Researcher: The target is head completion nuclease, or possibly one domain of it, with this sequence: MQKFNPAKITNTKQAQGVYAITNIKKYNSSNPPIYRSSWEKDVMIALDLNPAVLEWAVEPFSIPYTCPVDGKVKNYWPDFLVKYIDISTGKEKIQLLEIKPEKQCHLQLAKTKKAKIIVLVNQAKWAAAYAFCQKNGIEFKVINETTLFRKK

The starting minibinder is: QTAAEIIYSKFFSRKRLRRFFEIYKKMGEKRLRFILQVQAMMFGSEDDARKFKRRFRRAIKKLKKAQ

Folding the sequences together gives this model.
């Protein structure tokens, strides 16, 4: 697989950028590690500095899903793929990660028709991602602010 | 000593804690909590993940107080 070359960084204009990887040997992707939110950057920091992480990549592949708005098949690119040692068991595992604010995860939190549509599209994407991951021995996870504050 | 125990101890080595503390100094408590949650996802047990987060936060705060 062709490795990302840090010298070929394309600058994005919003509160976004290219993550300056500390441990380049673990980064296994031809895609530049572009973050489009502070949460994506924070995940990159965590993966880069985590001694249990063996390899990580951004937007590793697309997963087809049926869009509930128009019934058409579209492509979804999850945020991260991570190969790591499960500290509790000592075994290698692979996770596919999606970063999404809780408001965009649950219909009961969506106040407008537009917000409800966003949630429905996300749920369709994640149902397809879950099915894909089950077939391939990958654990699919959605990360949001609730996992930081609600443990019950 | 298992490989998992060796890896766990690396989270708390002085070298790694100091490197993480340098990054933590530039962010707030909310971002630290999020990053720790991502780190803790490498634990297959919720109880182990919770214990790790508490211990790591305590270690970082101790380094902050030292300087």
């Amino acid at each position: 697989m062709q490795k990302f070359n840090p010298a070929k960084i394309t600058n994005t204009k919003q509160a976004q950028g290219v993550y300056a990887i500390t441990n380049i040997k673990k980064y296994n992707s031809s895609n530049p590690p572009i973050y489009r939110s502070s949460w994506e950057k924070d995940v990159m920091i965590a993966l880069d500095l985590n001694p249990a992480v063996l390899e990580w990549a951004v937007e590793p592949f697309s997963i087809p899903y049926t869009c509930p708005v128009d019934g058409k098949v579209k492509n979804y690119w999850p945020d991260f793929l991570v190969k790591y040692i499960d500290i509790s068991t000592g075994k290698e595992k692979i996770q596919l990660l999606e970063i999404k604010p809780e408001k965009q995860c649950h219909l009961q939190l969506a106040k407008t028709k537009k917000a409800k549509i966003i949630v429905l599209v996300n749920q369709a994407k994640w149902a397809a991602a879950y099915a894909f991951c089950q077939k391939n021995g990958i654990e699919f996870k959605v990360i949001n602010e609730t996992t930081l504050f609600r443990k019950k | 000593q298992t490989a998992a125990e060796i890896i766990y101890s690396k989270f708390f080595s002085r070298k790694r804690l100091r490197r993480f503390f340098e990054i933590y100094k530039k962010m707030g408590e909310k971002r630290l909590r999020f990053i720790l949650q991502v780190q803790a996802m490498m634990f297959g047990s919720e109880d182990d993940a919770r214990k790790f987060k508490r211990r790591f936060r305590r270690a970082i705060k101790k380094l902050k107080k030292a300087q």

Modeller: Every structure and every effect on binding here comes from computation, and none has been measured.

Researcher: The first step makes two changes to the binder, M42->N in helix 3 and G44->S in the loop after it. What happens?

Modeller: Predicted affinity holds level, so the starting design remains the template, the best so far and the base for the next step. N42 keeps methionine's contacts with target A52, Y84 and I87 and adds a hydrogen bond to target N50. S44 keeps glycine's backbone bonds to target D86 and S88, and its hydroxyl also bonds to D86. Either the new bonds are worth little or something offsets them.

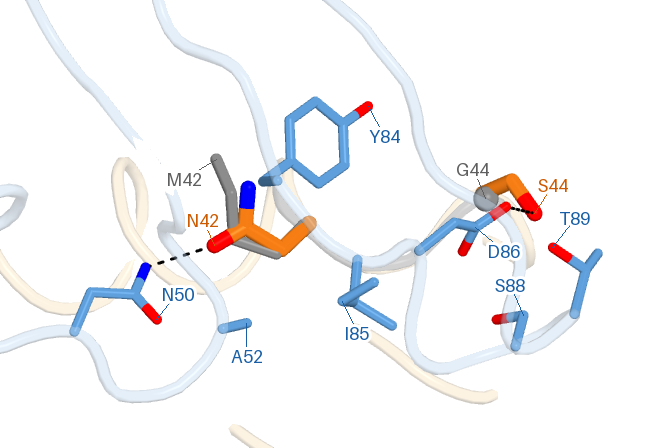
Binder changes M42->N and G44->S near target N50, Y84, D86 and S88, with old side chains in gray, new ones in orange and target residues in blue. Here and below, any dashes link polar atoms that lie close in one sampled model; a bond that most other predictions lack is treated as absent in the text.

Researcher: What about F11->R in helix 1?

Modeller: It is predicted to weaken binding greatly, and the complex no longer has a reliable arrangement. Binder F11 lies against target N50, P51 and A52. That small, uncharged patch probably suits a flat hydrophobic ring better than a flexible, charged side chain.

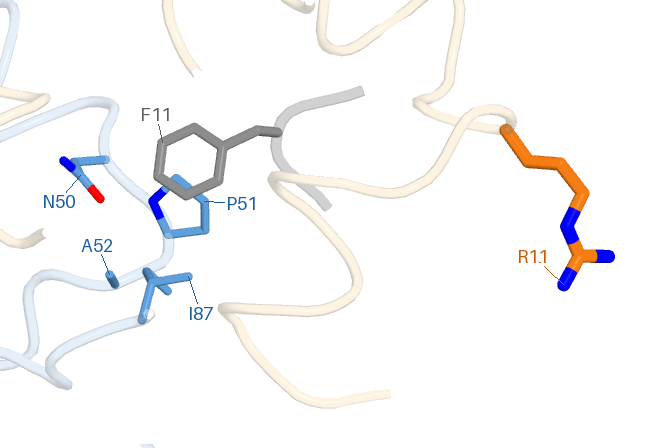
F11->R overlaid on the template's pose, beside target N50, P51, A52 and I87.

Researcher: Suppose we combine R33->F in helix 3 with F43->L in the loop.

Modeller: The pair is far inferior by the score, with no dependable placement on the target. In the template, binder R33 rests on target F149 and binder F43 on target I87. One change removes a charge and the other shrinks a hydrophobic side chain, but their effects can't be separated.

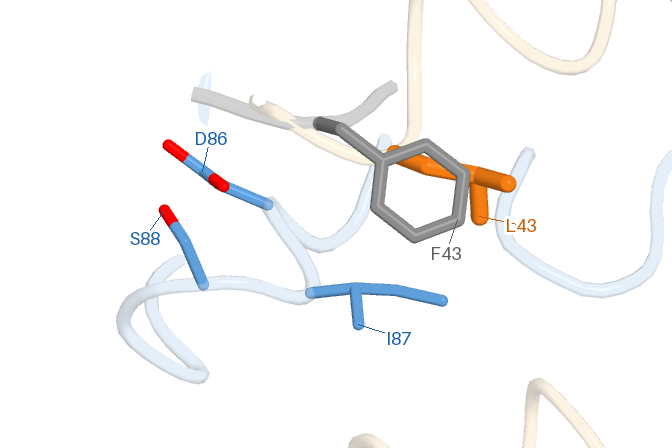
F43->L next to target D86, I87 and S88.

Researcher: And I35->P with M42->K, both in helix 3?

Modeller: Predicted affinity falls steeply, and the binding mode becomes uncertain. Binder I35 normally touches target D42 and A46, and proline there could distort the helix. Lysine brings a charge to where methionine meets target A52 and Y84. Either could be responsible.

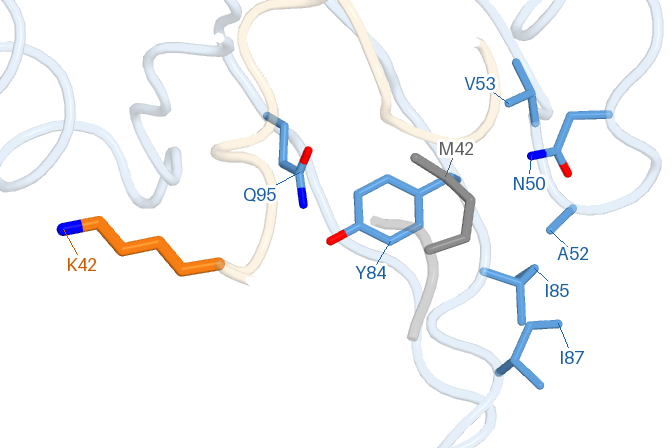
M42->K overlaid on the template's pose, near target A52, V53 and Y84.

Researcher: What does G44->S do on its own?

Modeller: It is predicted to strengthen binding, and this becomes the template. Serine again adds a hydrogen bond to target D86 while preserving the backbone bonds to D86 and S88, which plausibly steadies the loop. Elsewhere, binder F11 reaches target I87 and binder F20 reaches target L49, while binder I23 leaves target I45. In hindsight, M42->N seems to have cancelled this gain in the first step.

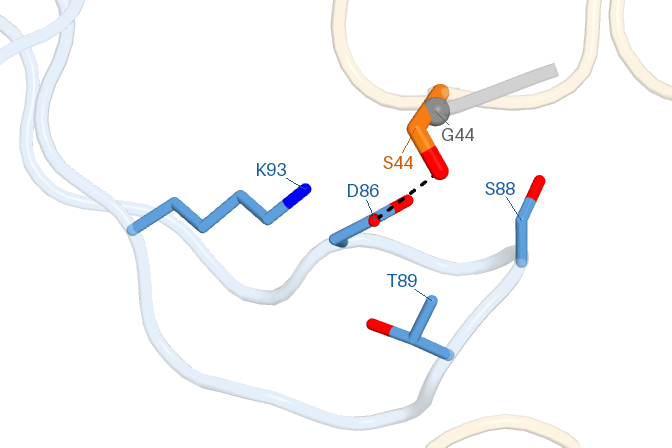
G44->S beside target D86, S88, T89 and K93.

Researcher: Next come Q39->H and M42->Q in helix 3.

Modeller: Together they are computed to be strongly unfavorable. Binder Q39 hydrogen-bonds to the backbone of target A46 and touches target N50, whereas histidine only leans on A46. Q42 keeps methionine's contacts but sets a polar amide against target A52 and Y84. Both the lost bond and the added polarity may contribute.

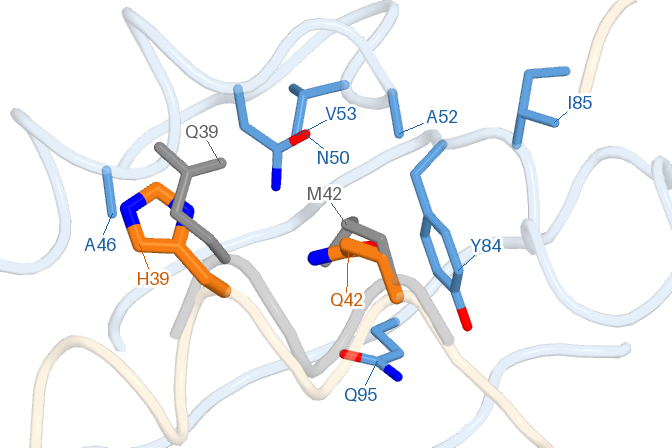
Q39->H and M42->Q among target A46, N50, A52 and Y84.

Researcher: How about M41->L in helix 3 with S44->N in the loop?

Modeller: Predicted affinity falls. Leucine retains methionine's contacts with target Q95, K141 and I143 and adds L97. Asparagine trades serine's side-chain bond to target D86 for one to target K93, and neighbouring binder S45 loses its bond to target S88. A disturbed loop is a reasonable suspect, though neither change is isolated.

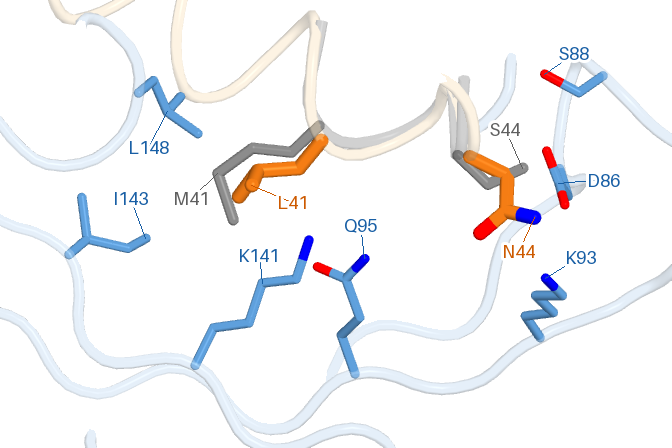
M41->L and S44->N near target D86, S88, K93, Q95 and I143.

Researcher: Does R16->Y in helix 2 make a difference?

Modeller: By the score it is essentially a tie, so the template stays. Arginine bonds to the backbone of target L49 and touches P51, while tyrosine lies against both without the bond. Ring contact may make up for that and for a few contacts lost elsewhere.

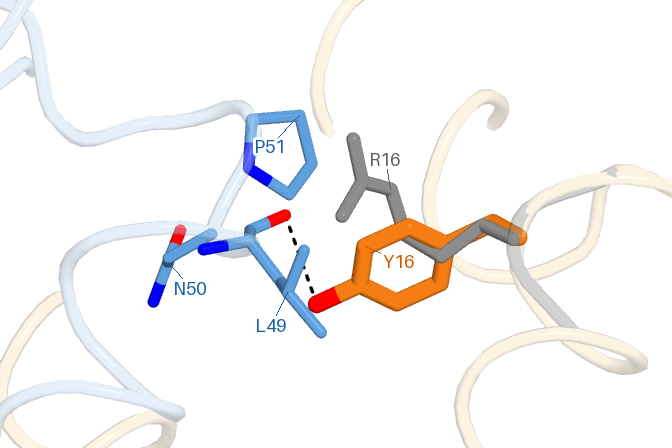
R16->Y beside target L49, N50 and P51.

Researcher: And K10->R in helix 1?

Modeller: It is computed to be neutral and isn't kept. Both side chains are long and positive, and both rest on target P51, so the interface hardly changes.

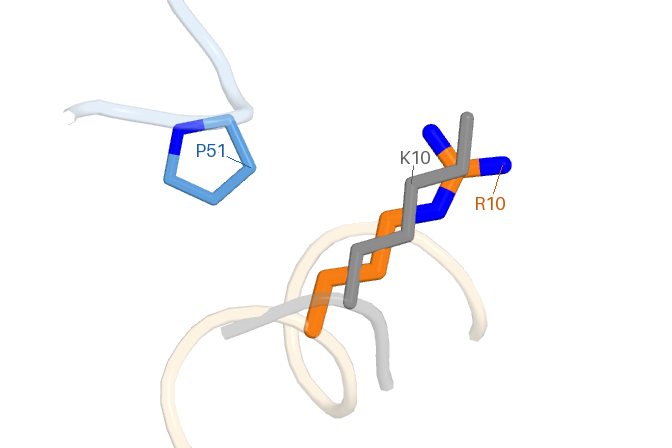
K10->R next to target P51.

Researcher: Now F34->S in helix 3, together with D48->M in helix 4.

Modeller: Predicted affinity rises, and both changes enter the template. Binder F34 sat against target W39, D42, V43 and L148. The much smaller serine hydrogen-bonds to target D42 and touches F149. M48 replaces aspartate's hydrogen bond to target S88 with simple contact. The binder also seems to resettle: its K30 reaches target F149, and its M42 gives up the backbone bond to target I87 and now lies against L47, V82 and Y84. Removing the ring may allow that shift, but the credit belongs to the pair.

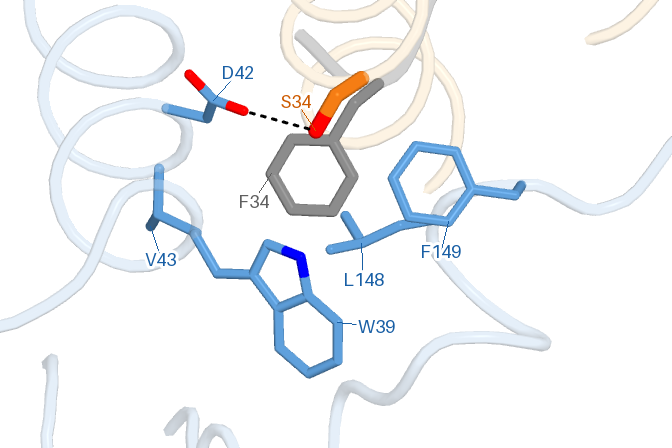
F34->S among target W39, D42, V43, L148 and F149.

Researcher: What comes of M27->L in helix 2?

Modeller: Predicted binding is about the same, so methionine stays. It rests on target I45, while the shorter leucine only grazes I45 and D42. That contact appears to contribute little.

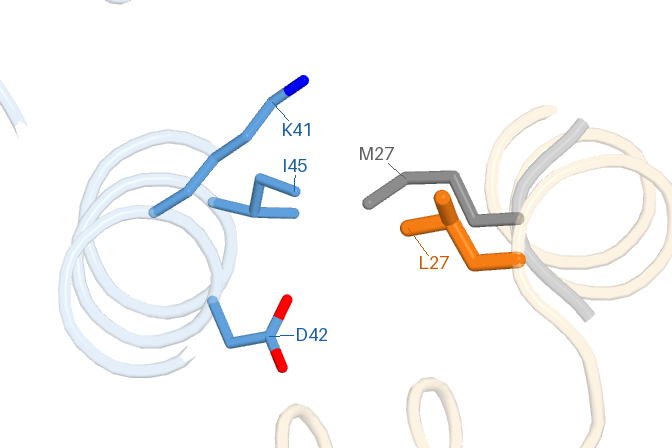
M27->L near target K41, D42 and I45.

Researcher: Take K30->Q and M42->A, both in helix 3.

Modeller: They are predicted to weaken binding severely, leaving no trustworthy model of the complex. Alanine is too short to fill methionine's place against target L47, V82 and Y84, which could leave a cavity. Binder K30, which touches target F149, loses its charge at the same time, so the cause remains open.

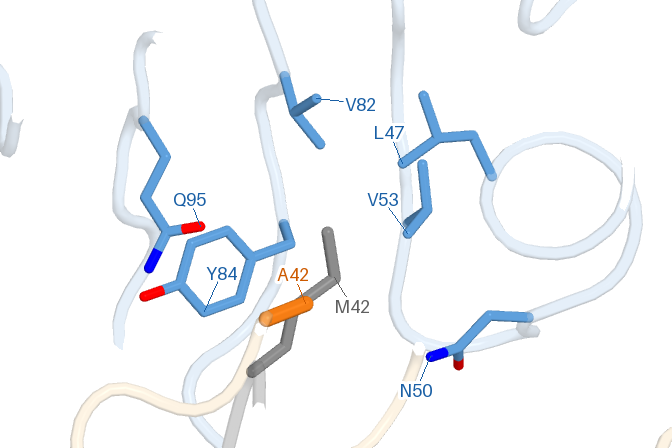
M42->A near target L47, V53, V82 and Y84.

Researcher: What about R31->H with Q37->N, in the same helix?

Modeller: This design is superior by the score and becomes the template. H31 exchanges arginine's salt bridge with target D42 for a hydrogen bond. Binder Q37 bonded to the backbone of target T147, and the shorter asparagine bonds to the backbones of L148 and R150 as well. Binder S34 gains a backbone bond to target L148, and binder R33 meets target F149 and K151. A closer hold on the target's C-terminal stretch may explain the gain, though the two changes aren't tested separately.

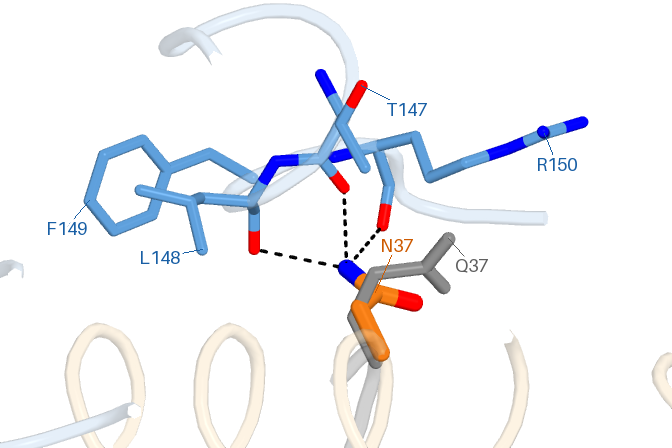
Q37->N beside target T147, L148, F149 and R150.

Researcher: Then F11->W in helix 1 and S34->P in helix 3?

Modeller: Predicted affinity barely moves, and neither is carried forward. Tryptophan keeps target P51 and A52 and reaches I87 instead of N50. Proline still touches target D42, L148 and F149, but has neither the hydroxyl nor the backbone NH for hydrogen bonding. Serine's bonds may be dispensable, or the larger ring at binder position 11 may compensate.

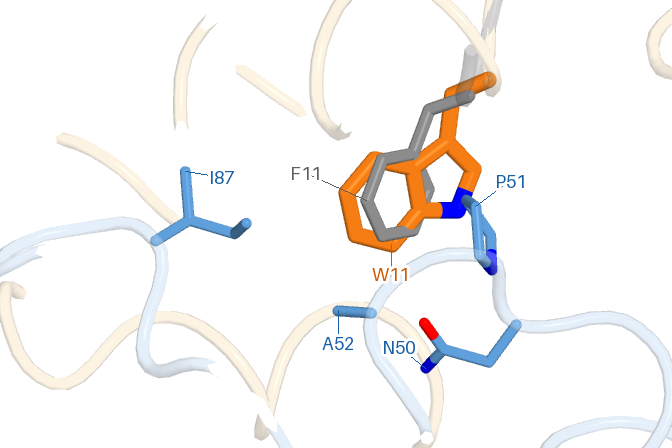
F11->W against target N50, P51, A52 and I87.

Researcher: How does F12->H in helix 1 fare alongside M41->L?

Modeller: The combination is computed to be unfavorable. Leucine keeps the backbone bond to target Q95 and the contact with I143, but loses T147. Binder position 12 has no consistent contact with the target either way, so the contacts can't show its share.

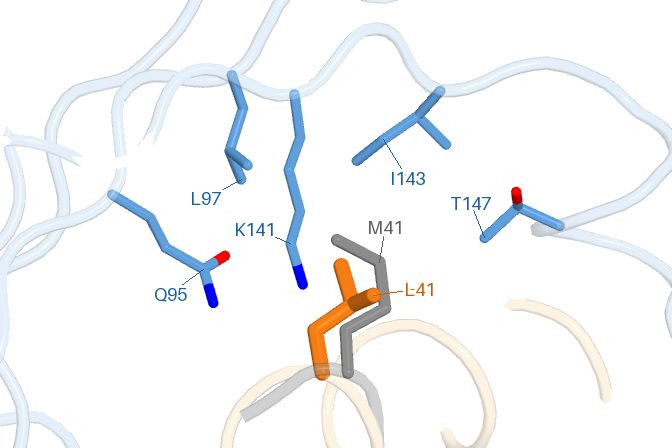
M41->L among target Q95, L97, K141, I143 and T147.

Researcher: And F12->H alone?

Modeller: Predicted affinity falls sharply, which target contacts don't explain. Phenylalanine may support the binder's own fold or hold helix 1 in position, a job the more polar histidine would do poorly. This change could account for the previous loss without any harm from M41->L.

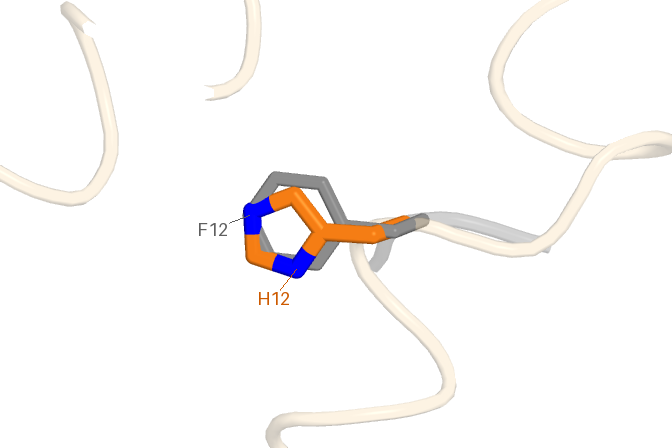
F12->H, with no target residue close enough to be drawn.

Researcher: What does R19->P do in helix 2?

Modeller: It is computed to have little effect, and the template stands. Arginine lies against target L49, which proline only brushes, and binder R16 loses its bond to the L49 backbone. This edge of the interface seems forgiving, even of a residue that usually strains helices.

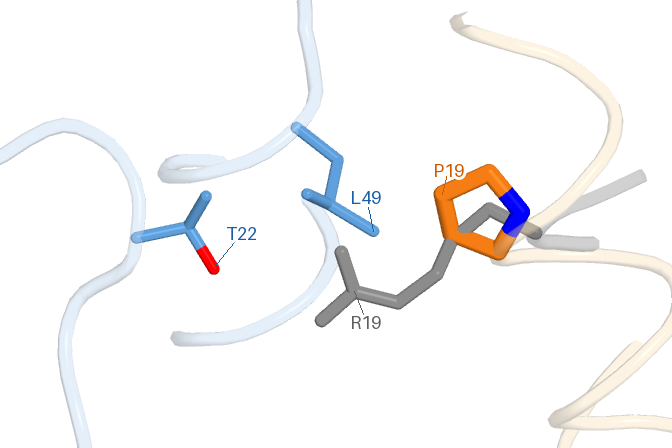
R19->P near target T22 and L49.

Researcher: Suppose F12->H is paired with K53->R in helix 4.

Modeller: That is much inferior by the score. Like lysine, R53 bonds to the backbone of target K152 and sits near the similarly charged target R150. It now touches R150 too, and binder E46 gains a salt bridge with that residue. These additions don't rescue a design carrying F12->H, the likely source of the loss.

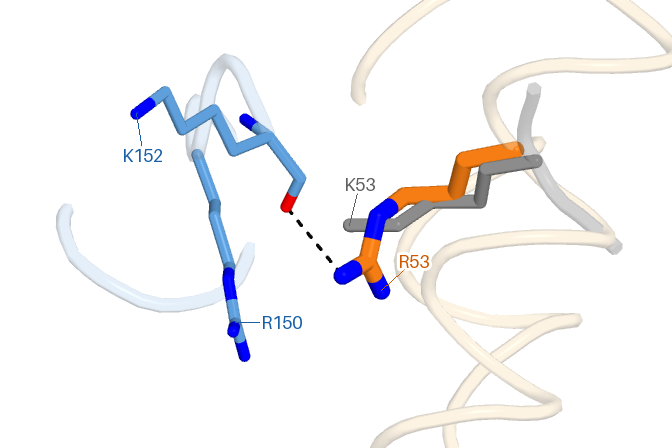
K53->R beside target R150 and K152.

Researcher: And Y8->R in helix 1?

Modeller: It is predicted to weaken binding. Arginine still touches target I87 and even adds a hydrogen bond to its backbone. Tyrosine's ring probably covers that hydrophobic side chain better, and the new bond doesn't repay the difference.

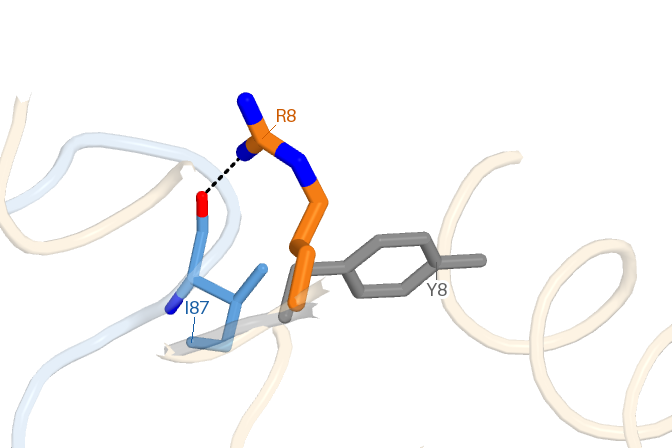
Y8->R next to target I87.

Researcher: Which design comes out best overall?

Modeller: The template carrying R31->H, F34->S, Q37->N, G44->S and D48->M. It is far superior to the start by the score, and its interface is predicted with confidence. Its sequence is: QTAAEIIYSKFFSRKRLRRFFEIYKKMGEKHLRSILNVQAMMFSSEDMARKFKRRFRRAIKKLKKAQ

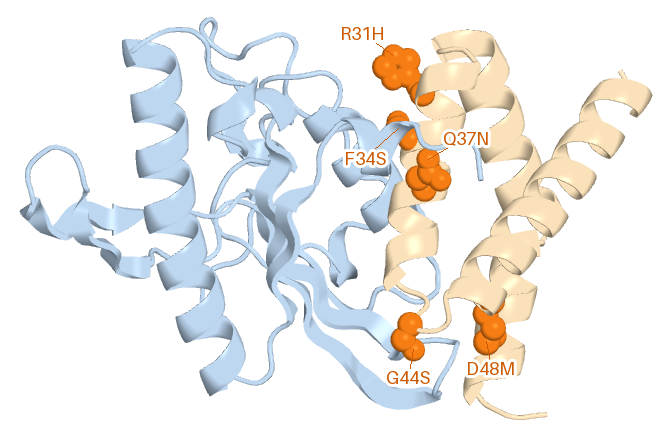
The final complex, with the target in pale blue, the binder in pale orange and side chains that differ from the start as orange spheres.

Researcher: So what does this target want from a binder?

Modeller: The predictions favor hydrophobic cover for target P51, A52 and I87, supplied by binder I7, the aromatic rings at 8 and 11, and F43. Helix 3 carries much of the remaining interface, with I35 and V38 against target A46, M41 against I143, and M42 against L47, V82 and Y84. A long nonpolar side chain looks safest at binder position 42: no design replacing it improves, although it is never changed alone.

Around those contacts, the predictions favor compact polar side chains. Binder S44, bonding to target D86, is the clearest case. Binder H31 and S34 meet target D42, while binder N37 and Q39 bond to the target's backbone. The support for H31 with N37, and for S34 with M48, comes only as pairs. Binder positions 10, 16, 19 and 27 tolerate the substitutions tried.

The computed results argue against arginine in place of the rings at binder positions 8 and 11, and against histidine at 12, even though that position makes no lasting contact with the target. They also discourage giving up hydrophobic contact just to gain a hydrogen bond.